# Reading an antibody's fit to HPr, one change at a time

The starting design is an antibody Fv, a heavy and a light variable domain, aimed at the phosphocarrier protein HPr from Mycoplasmatota. HPr is a small bacterial protein that relays phosphate during sugar uptake. Structures and outcomes alike are computed rather than measured, so the binding effects described here are plausible but remain predictions.

Target, HPr: MKQHRFVISSKEGLHARPAAKLSQLASTYQDRIDIIYEDCQMTLKSIIGVMSLGIPEGAEFYIQVEGRNEDEMISRVQNLLLEEGLIE

Starting design, heavy then light: VH: QVQLQQSGPGLVKPSQTLSLTCGISGDSIDSEGQLSNWLRQSPSRGLEWLGRTLYVDEWFNDYAVSMKSRITINPDTSRNQFSLQLNSVTPEDTAVYYCARELFRTKGQGGHLLSVWGRGTLVTVSS VL: QSVLTQPPSASGTPGQRVTISCSGSSSNIGNHGVNWYQQVPGKPPKLLIYYNNKRPSGVSDRFSGSKSGTSASLAISGLQSEDEADYYCEALDSNDSGQVFGGGTKLTVL

A model of the two together, with the target as the first chain:
Amino acid sequence: MKQHRFVISSKEGLHARPAAKLSQLASTYQDRIDIIYEDCQMTLKSIIGVMSLGIPEGAEFYIQVEGRNEDEMISRVQNLLLEEGLIE
Amino acid sequence: QVQLQQSGPGLVKPSQTLSLTCGISGDSIDSEGQLSNWLRQSPSRGLEWLGRTLYVDEWFNDYAVSMKSRITINPDTSRNQFSLQLNSVTPEDTAVYYCARELFRTKGQGGHLLSVWGRGTLVTVSS
Amino acid sequence: QSVLTQPPSASGTPGQRVTISCSGSSSNIGNHGVNWYQQVPGKPPKLLIYYNNKRPSGVSDRFSGSKSGTSASLAISGLQSEDEADYYCEALDSNDSGQVFGGGTKLTVL
Repeated sequence: MKQHRFVISSKEGLHARPAAKLSQLASTYQDRIDIIYEDCQMTLKSIIGVMSLGIPEGAEFYIQVEGRNEDEMISRVQNLLLEEGLIE
Repeated sequence: QVQLQQSGPGLVKPSQTLSLTCGISGDSIDSEGQLSNWLRQSPSRGLEWLGRTLYVDEWFNDYAVSMKSRITINPDTSRNQFSLQLNSVTPEDTAVYYCARELFRTKGQGGHLLSVWGRGTLVTVSS
Repeated sequence: QSVLTQPPSASGTPGQRVTISCSGSSSNIGNHGVNWYQQVPGKPPKLLIYYNNKRPSGVSDRFSGSKSGTSASLAISGLQSEDEADYYCEALDSNDSGQVFGGGTKLTVL
């Protein structure tokens, strides 16, 4: 199990488009991958679940991976967040 | 006002593919903040969410974990409709099938809601 | 086996208040907003309450919702004969891509 902290720098927060792309990436992973925000932990594979968190600018969240190739998966998530301009 | 028109056969033989279509009037299938869903209802299983599709610069799908191996939902923007295909059906798939439009707002709006429903299509799986 | 648990039936007399409970877990009601639907026989479900306690336009203020912990409640005040229907709760589930539903509560107006 690996967990990685991220902080949203985008003014729009984790809005619909990046949430959909993040969940699409998560759906390629065969094992468990979750997003954690405040008291809420949910599968990263659900587009509407991720959108429902309403993660705003400046908020921290965690991605938790449980399975094979955990470090590689965290790196892919980080690269996607950078590409979408959600983190610095 | 948004309305949904369902169509498709009401009888399907076991092991075949269930196919249904839902047409949308009064709104575009790819409208921002709108998602297109299939659900079903049976006496033994109650209401079940099957899956959804949405457009954010490209099409994305979510499917119920129990259905992922058998289900496909396809949008058709040229006809403003979306379809359900459920493979390898058994009598346990007998249900009233609903399409529904889902409204979602970004943060602060309180999440999803299934605001507009089709009338339902009874699909019987029997030989 | 519905994921959310509702009593199978409820009853009340005209003018009274009735509540319908919905019990879930931390993966659904505990972490997500709860929606309620009314279903009259032969009709599709109709959205009644969303995000715990919000009413769509056109829904009477006799209907209200609440949530505490992993449980939710629908209240119907000033009960009327046309309130006779099935009522379903619904929420997202953190372990799935979509919604889970209660088994429904048949409300009878005596």

Residues are numbered sequentially along each chain, not by an antibody scheme. In the starting model, the heavy chain covers two target helices. Its CDR-H2 lies along the first, where V56 and D57 meet the target's R17, E58 pairs with K21, and F60 rests on A20, K21 and Q24. Heavy L35, R52, L54 and F104 gather around the target's I47 and I48 at the start of the second helix. The light chain reaches a neighboring strand, with N31 against C40 and S94 beside M42 and T43, while L92 touches I48. This is the first baseline; each trial is compared with the best design so far.

**Trial 1.** The mutations are heavy T106V/light N31A/light L92N. Heavy T106, in CDR-H3, has no steady contact with the target; light N31, in CDR-L1, rests on C40, and light L92, in CDR-L3, on I48. The trio ranks level with the baseline, which stays as it was. V106 grazes M51 and G54, A31 loses its contact, and N92 only brushes I48. The slight new contact may offset the losses, but the model cannot separate the three.

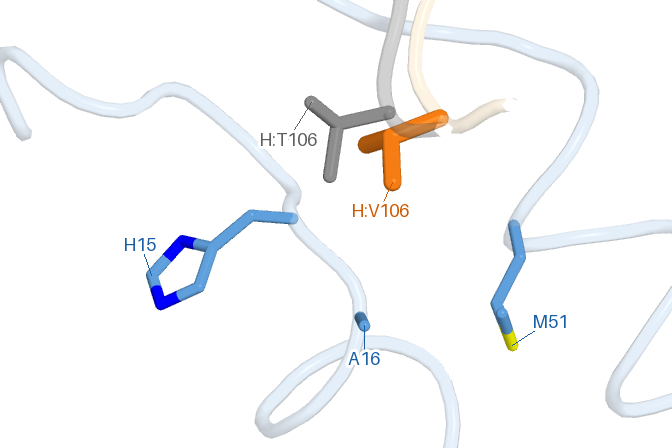
Heavy T106V, with the old side chain in gray, the new one in orange and the target's H15, A16 and M51 in blue. The close-ups each come from a single predicted structure, whose polar contacts are dashed; only those that persist from model to model count as bonds in the text.

**Trial 2.** Here the mutations are heavy L54Y/light H32M. Heavy L54, in CDR-H2, packs against I47, while light H32, in CDR-L1, lightly touches C40, M42 and S52. The pair ranks higher and becomes the new baseline. Y54 now covers both I47 and I48, and M32 settles against M42 as the whole pose shifts. Larger nonpolar contact at both sites is a likely reason, though neither mutation is tested alone. Heavy E32 also comes to rest on A16.

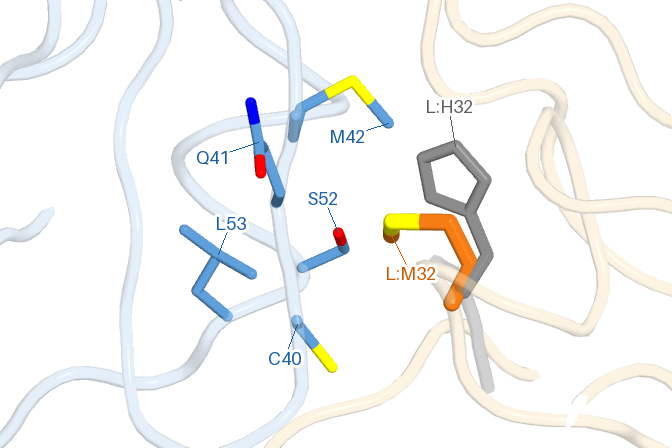
Light H32M near the target's C40, Q41, M42, S52 and L53, with the old binder laid onto the new pose.

**Trial 3.** Two heavy-chain mutations come together, G33S/R52D. G33, in CDR-H1, only grazes M51; R52, in CDR-H2, lies against I48. The design ranks lower, and the baseline is kept. S33 makes light contact with A16 and M51, but D52 hardly reaches I48, and Y54 also loses its hold there. A shorter, negatively charged side chain probably suits nonpolar I48 less well. A new salt bridge from heavy D57 to K21 does not make up the predicted loss.

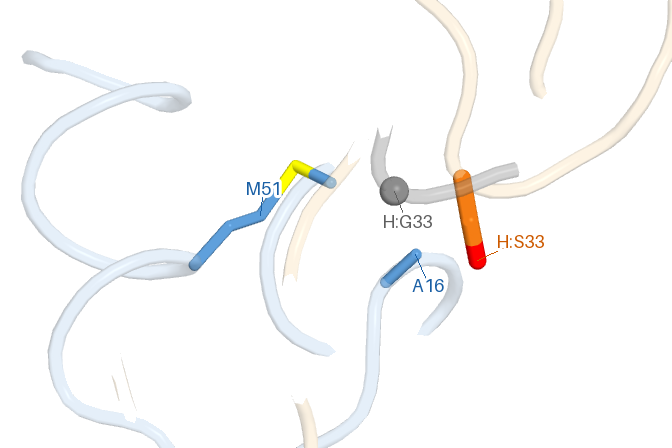
Heavy G33S beside the target's A16 and M51.

**Trial 4.** Both mutations fall in CDR-L1: light N31F/M32Q. N31 packs on Q41 and shares a backbone-to-backbone hydrogen bond with it, while M32 packs on M42. Together they are expected to hurt, so neither is carried forward. F31 moves onto C40 and M42, and Q32 trades its nonpolar packing for a hydrogen bond to S52. The polar swap beside M42 may contribute, but the pose also shifts and heavy E32 and R52 lose contacts.

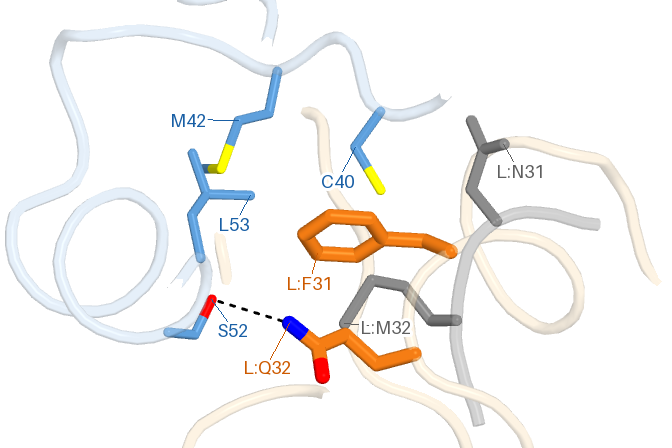
Light N31F/M32Q around the target's C40, M42, S52 and L53, with the old binder laid onto the new pose.

**Trial 5.** The mutations are heavy G108R/light S94P. G108, in CDR-H3, just touches G54 and P56; S94, in CDR-L3, shares a backbone-to-backbone hydrogen bond with T43 on the target strand. A predicted gain follows, and both mutations enter the baseline. P94 gives up that bond but packs on M42 and G49, while R108 finds no steady partner. Proline's nonpolar ring plausibly suits M42. The pose shifts too, bringing heavy F60 onto A20 and Q24, so the credit stays shared.

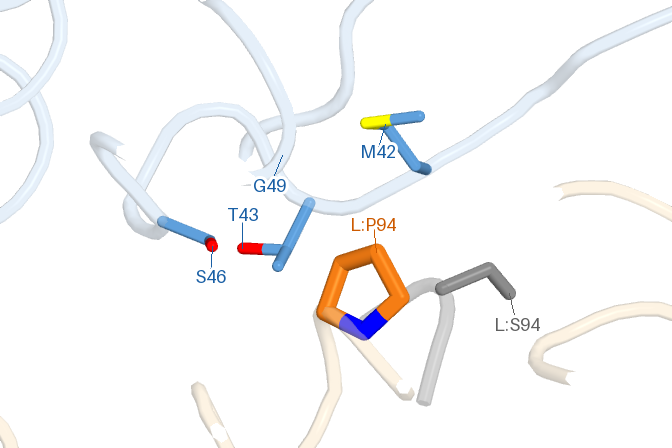
Light S94P near the target's M42, T43, S46 and G49, with the old binder laid onto the new pose.

**Trial 6.** Heavy F60L/R108G trims one large side chain and restores the glycine at 108. F60, in CDR-H2, packs on A20, Q24 and I47; R108 touches nothing steadily. The result is a tie, and the baseline does not change. L60 only skims Q24 and I47, and G108 again brushes G54 and P56. In the shifted pose, heavy E32 gains hydrogen bonds to H15 and to the backbone of R17, which may offset the thinner packing.

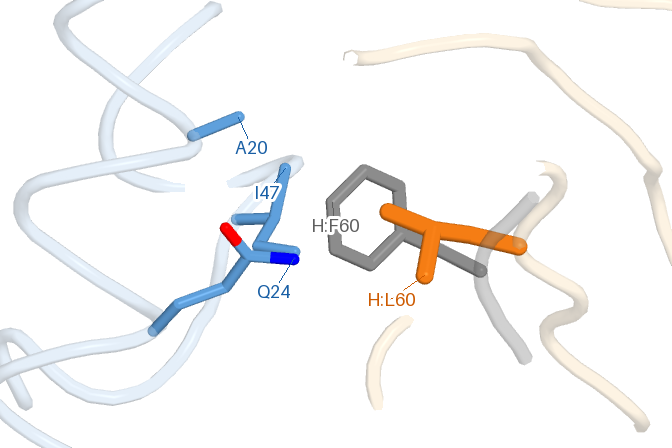
Heavy F60L facing the target's A20, Q24 and I47.

**Trial 7.** The mutations are heavy L35M/Y54Q. L35, in CDR-H1, packs on I48, and Y54 covers I47 and I48. This pair ranks lower, leaving the baseline in place. M35 still packs on I48, whereas Q54 leaves both isoleucines for M51. The likelier weak point is therefore position 54, where a polar amide replaces an aromatic ring over nonpolar residues, although the two mutations are not separated.

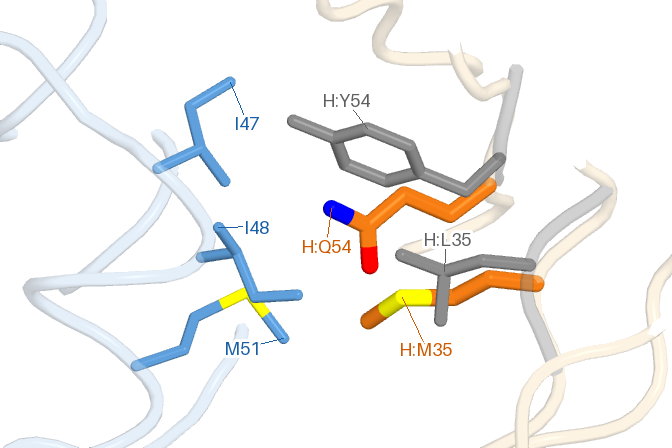
Heavy L35M/Y54Q at the target's I47, I48 and M51.

**Trial 8.** Next come heavy K107R/light N95T. K107, in CDR-H3, packs on S52 and forms a backbone-to-backbone hydrogen bond with it; N95, in CDR-L3, lightly touches T43. No real change is predicted, and the mutations are not adopted. R107 keeps both contacts with S52, and T95 keeps its light touch. Arginine preserves lysine's positive charge, and the backbone bond does not rely on the side chain, so a flat result is unsurprising.

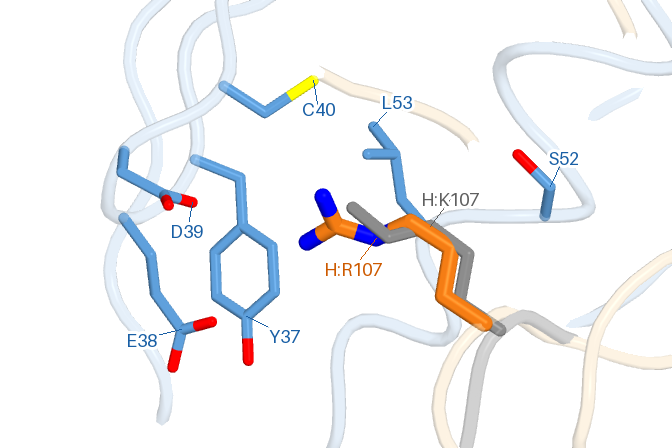
Heavy K107R among the target's Y37, E38, D39, C40, S52 and L53.

**Trial 9.** Heavy K107H/light N31M revisits two positions. K107 has the S52 contacts just described; N31 now packs on C40, with its side chain hydrogen-bonded to the backbone of Q41. The design ranks about even, and the baseline holds. H107 retains the S52 contacts. M31 loses the hydrogen bond but packs on both C40 and Q41, a trade of polar for nonpolar contact that may roughly balance.

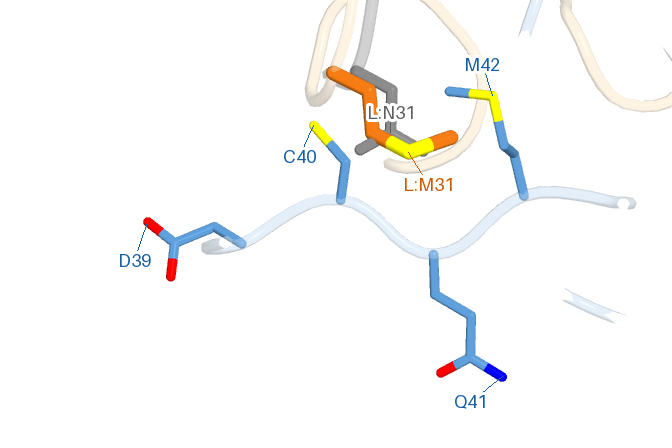
Light N31M beside the target's D39, C40, Q41 and M42.

**Trial 10.** Three mutations arrive together: heavy R52P/F60W/light N31Q. R52 lightly touches I48, F60 packs on A20, Q24 and I47, and N31 holds C40 and the backbone of Q41. The combination is expected to hurt, and the baseline is retained. Yet P52 packs more fully on I48, while W60 and Q31 keep the contacts of the residues they replace. Heavy Y54 slips from I48 to M51, and K107 loses its packing on S52. These shifts may matter, but the direct contacts do not explain the loss.

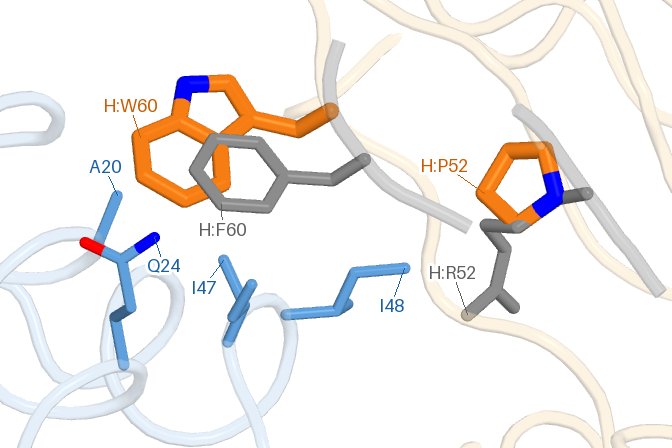
Heavy R52P/F60W with the target's A20, Q24, I47 and I48.

**Trial 11.** Heavy S31T/F60L pairs a CDR-H1 residue that has no steady contact with the F60 that covers A20, Q24 and I47. The ranking barely moves, and the baseline carries on. T31 still makes no steady contact, and L60 packs on I47 alone. Leucine keeps a nonpolar side chain against that isoleucine, which may be enough to hold the prediction level.

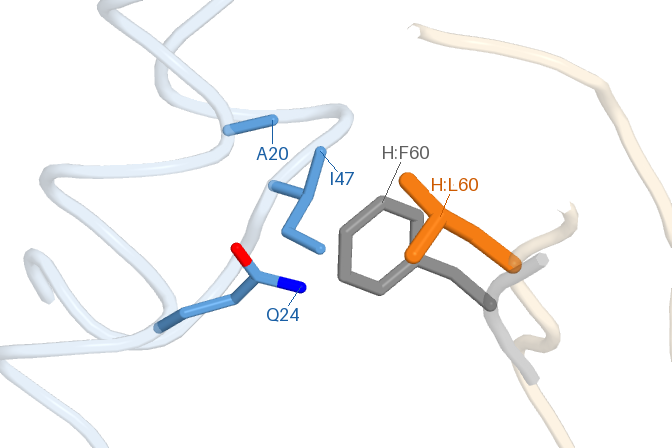
Heavy F60L and the target's A20, Q24 and I47.

**Trial 12.** The mutations are heavy L35E/R52S/D57T. L35 packs on I48, R52 grazes the same residue, and D57, in CDR-H2, forms a salt bridge with R17. A large predicted loss results, and none of the three is kept. E35 barely meets I48, S52 has no steady contact, and T57 still packs on R17 but without the salt bridge. A charge facing a nonpolar isoleucine and the loss of an opposite-charge pair both fit the drop; their shares are unknown.

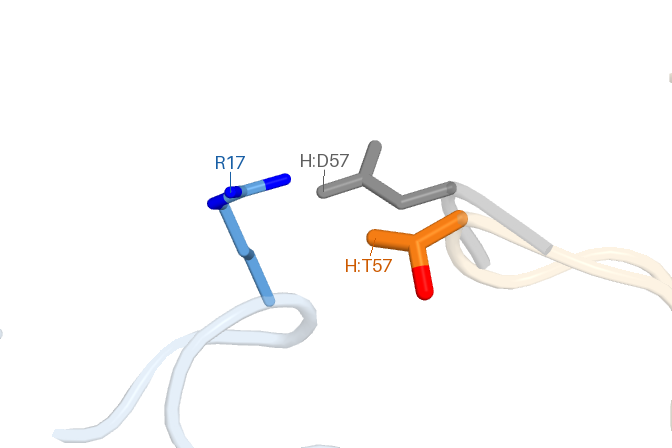
Heavy D57T opposite the target's R17.

**Trial 13.** Here the set is heavy V56F/light N31W/light N95V. V56, in CDR-H2, packs on A16, N31 holds C40 and the backbone of Q41, and N95 brushes T43. The trio ranks lower, so the baseline survives. F56 adds M51 to its contacts, and W31 spreads over C40, M42, G49, S52 and L53, while V95 loses T43. More contact does not bring a better prediction here; strain from the bulky rings is possible, but the contacts do not show it.

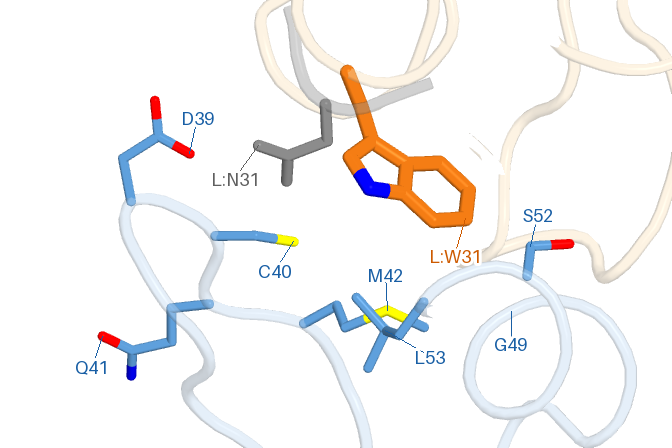
Light N31W near the target's D39, C40, Q41, M42, G49, S52 and L53.

**Trial 14.** Heavy F60W/K107L brings two familiar positions together. F60 packs on A20, Q24 and I47; K107 packs on S52 and bonds to it through the backbone. The outcome is neutral, and the baseline goes on unaltered. W60 covers the same three residues, and L107 keeps both S52 contacts. One aromatic ring replaces another at 60, while the retained backbone bond may explain why 107 tolerates the change.

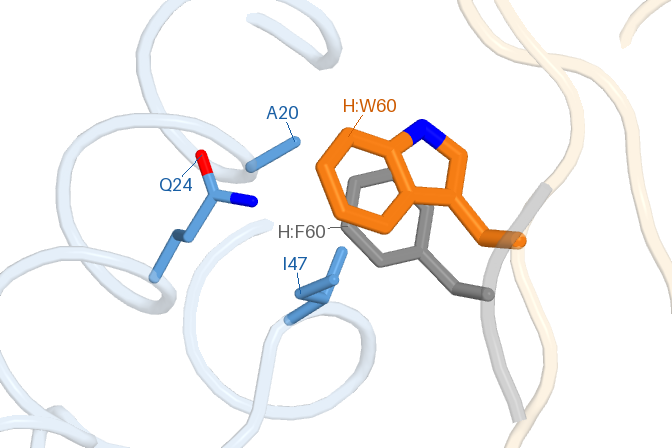
Heavy F60W against the target's A20, Q24 and I47.

**Trial 15.** The mutations are heavy V56P/Q109R/H112R. V56 packs on A16, whereas Q109 and H112, both in CDR-H3, have no steady contact. The set ranks higher, and all three mutations join the baseline. P56 packs on A16 and A20. R109 lies on Y37 and L53 and forms salt bridges with E38 and D39, while R112 remains without steady contact. Opposite charges make R109 a plausible contributor, but the pose shifts and no mutation is isolated.

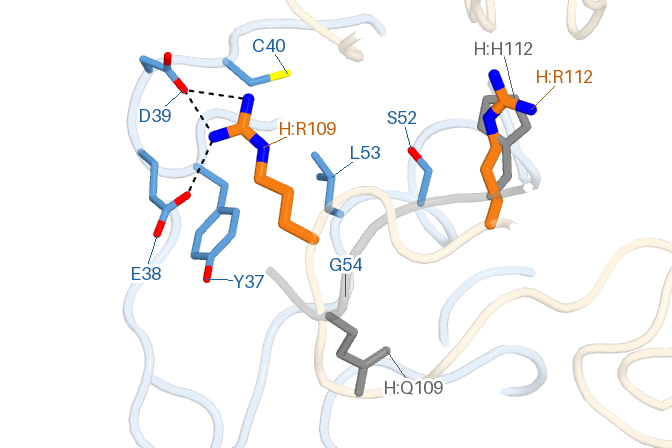
Heavy Q109R/H112R near the target's Y37, E38, D39, C40, S52, L53 and G54, with the old binder laid onto the new pose.

**Trial 16.** Heavy R52L/Y54H alters two neighbors in CDR-H2. R52 packs on I48, and Y54 spans I47 and I48. Together they rank far lower, and the baseline is unchanged. L52 still packs on I48, but H54 moves to M51, and heavy E32 and L35 lose their contacts with A16 and I48. Losing the tyrosine's cover over the isoleucines may be part of the reason, as it may be with glutamine at 54.

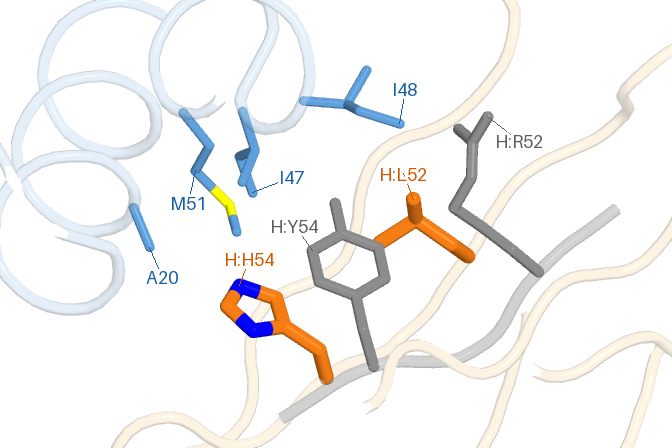
Heavy R52L/Y54H with the target's A20, I47, I48 and M51.

The overall best is the design from trial 15, which ranks far higher than the start. It carries heavy L54Y/V56P/G108R/Q109R/H112R and light H32M/S94P.

Final design, heavy then light: VH: QVQLQQSGPGLVKPSQTLSLTCGISGDSIDSEGQLSNWLRQSPSRGLEWLGRTYYPDEWFNDYAVSMKSRITINPDTSRNQFSLQLNSVTPEDTAVYYCARELFRTKRRGGRLLSVWGRGTLVTVSS VL: QSVLTQPPSASGTPGQRVTISCSGSSSNIGNMGVNWYQQVPGKPPKLLIYYNNKRPSGVSDRFSGSKSGTSASLAISGLQSEDEADYYCEALDPNDSGQVFGGGTKLTVL

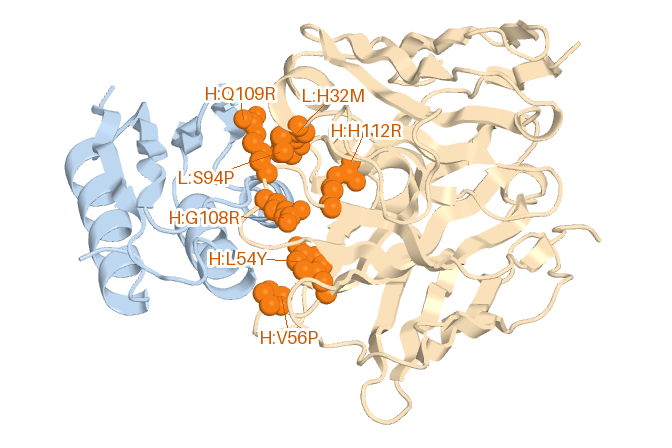
The whole final complex, with the target in pale blue, the binder in pale orange and the side chains that differ from the start as orange spheres.

## What this target wants from a binder

The predictions favor a nonpolar center over I47 and I48. Heavy L35 and Y54 supply much of it: tyrosine at 54 arrives with a gain, while glutamine and histidine both lose the isoleucines in designs that rank lower. A charge at 35 looks best avoided. At 60, phenylalanine, leucine and tryptophan all appear usable, so a nonpolar side chain seems to matter more than its exact shape.

Around that center, charge should match the target. Heavy D57 pairs with R17 and K21 on the first helix, and heavy R109 pairs with E38 and D39 in the loop beside the strand. Heavy R52 is best left alone: aspartate, proline, serine and leucine all appear in designs that rank lower, even when contact with I48 survives. Why is unclear, and each came with other mutations. At 56, compact proline against A16 and A20 is favored over phenylalanine, with the same caution.

On the light chain, M32 and P94 offer nonpolar surface to M42, and glutamine at 32 is not favored. N31 tolerates some changes, but phenylalanine and tryptophan there come only with predicted losses. Heavy K107 is permissive, since arginine, histidine and leucine all rank level. The broad advice is to cover the isoleucines, match the charges at the edges, and not assume that a bulkier side chain or a longer list of contacts means a better binder.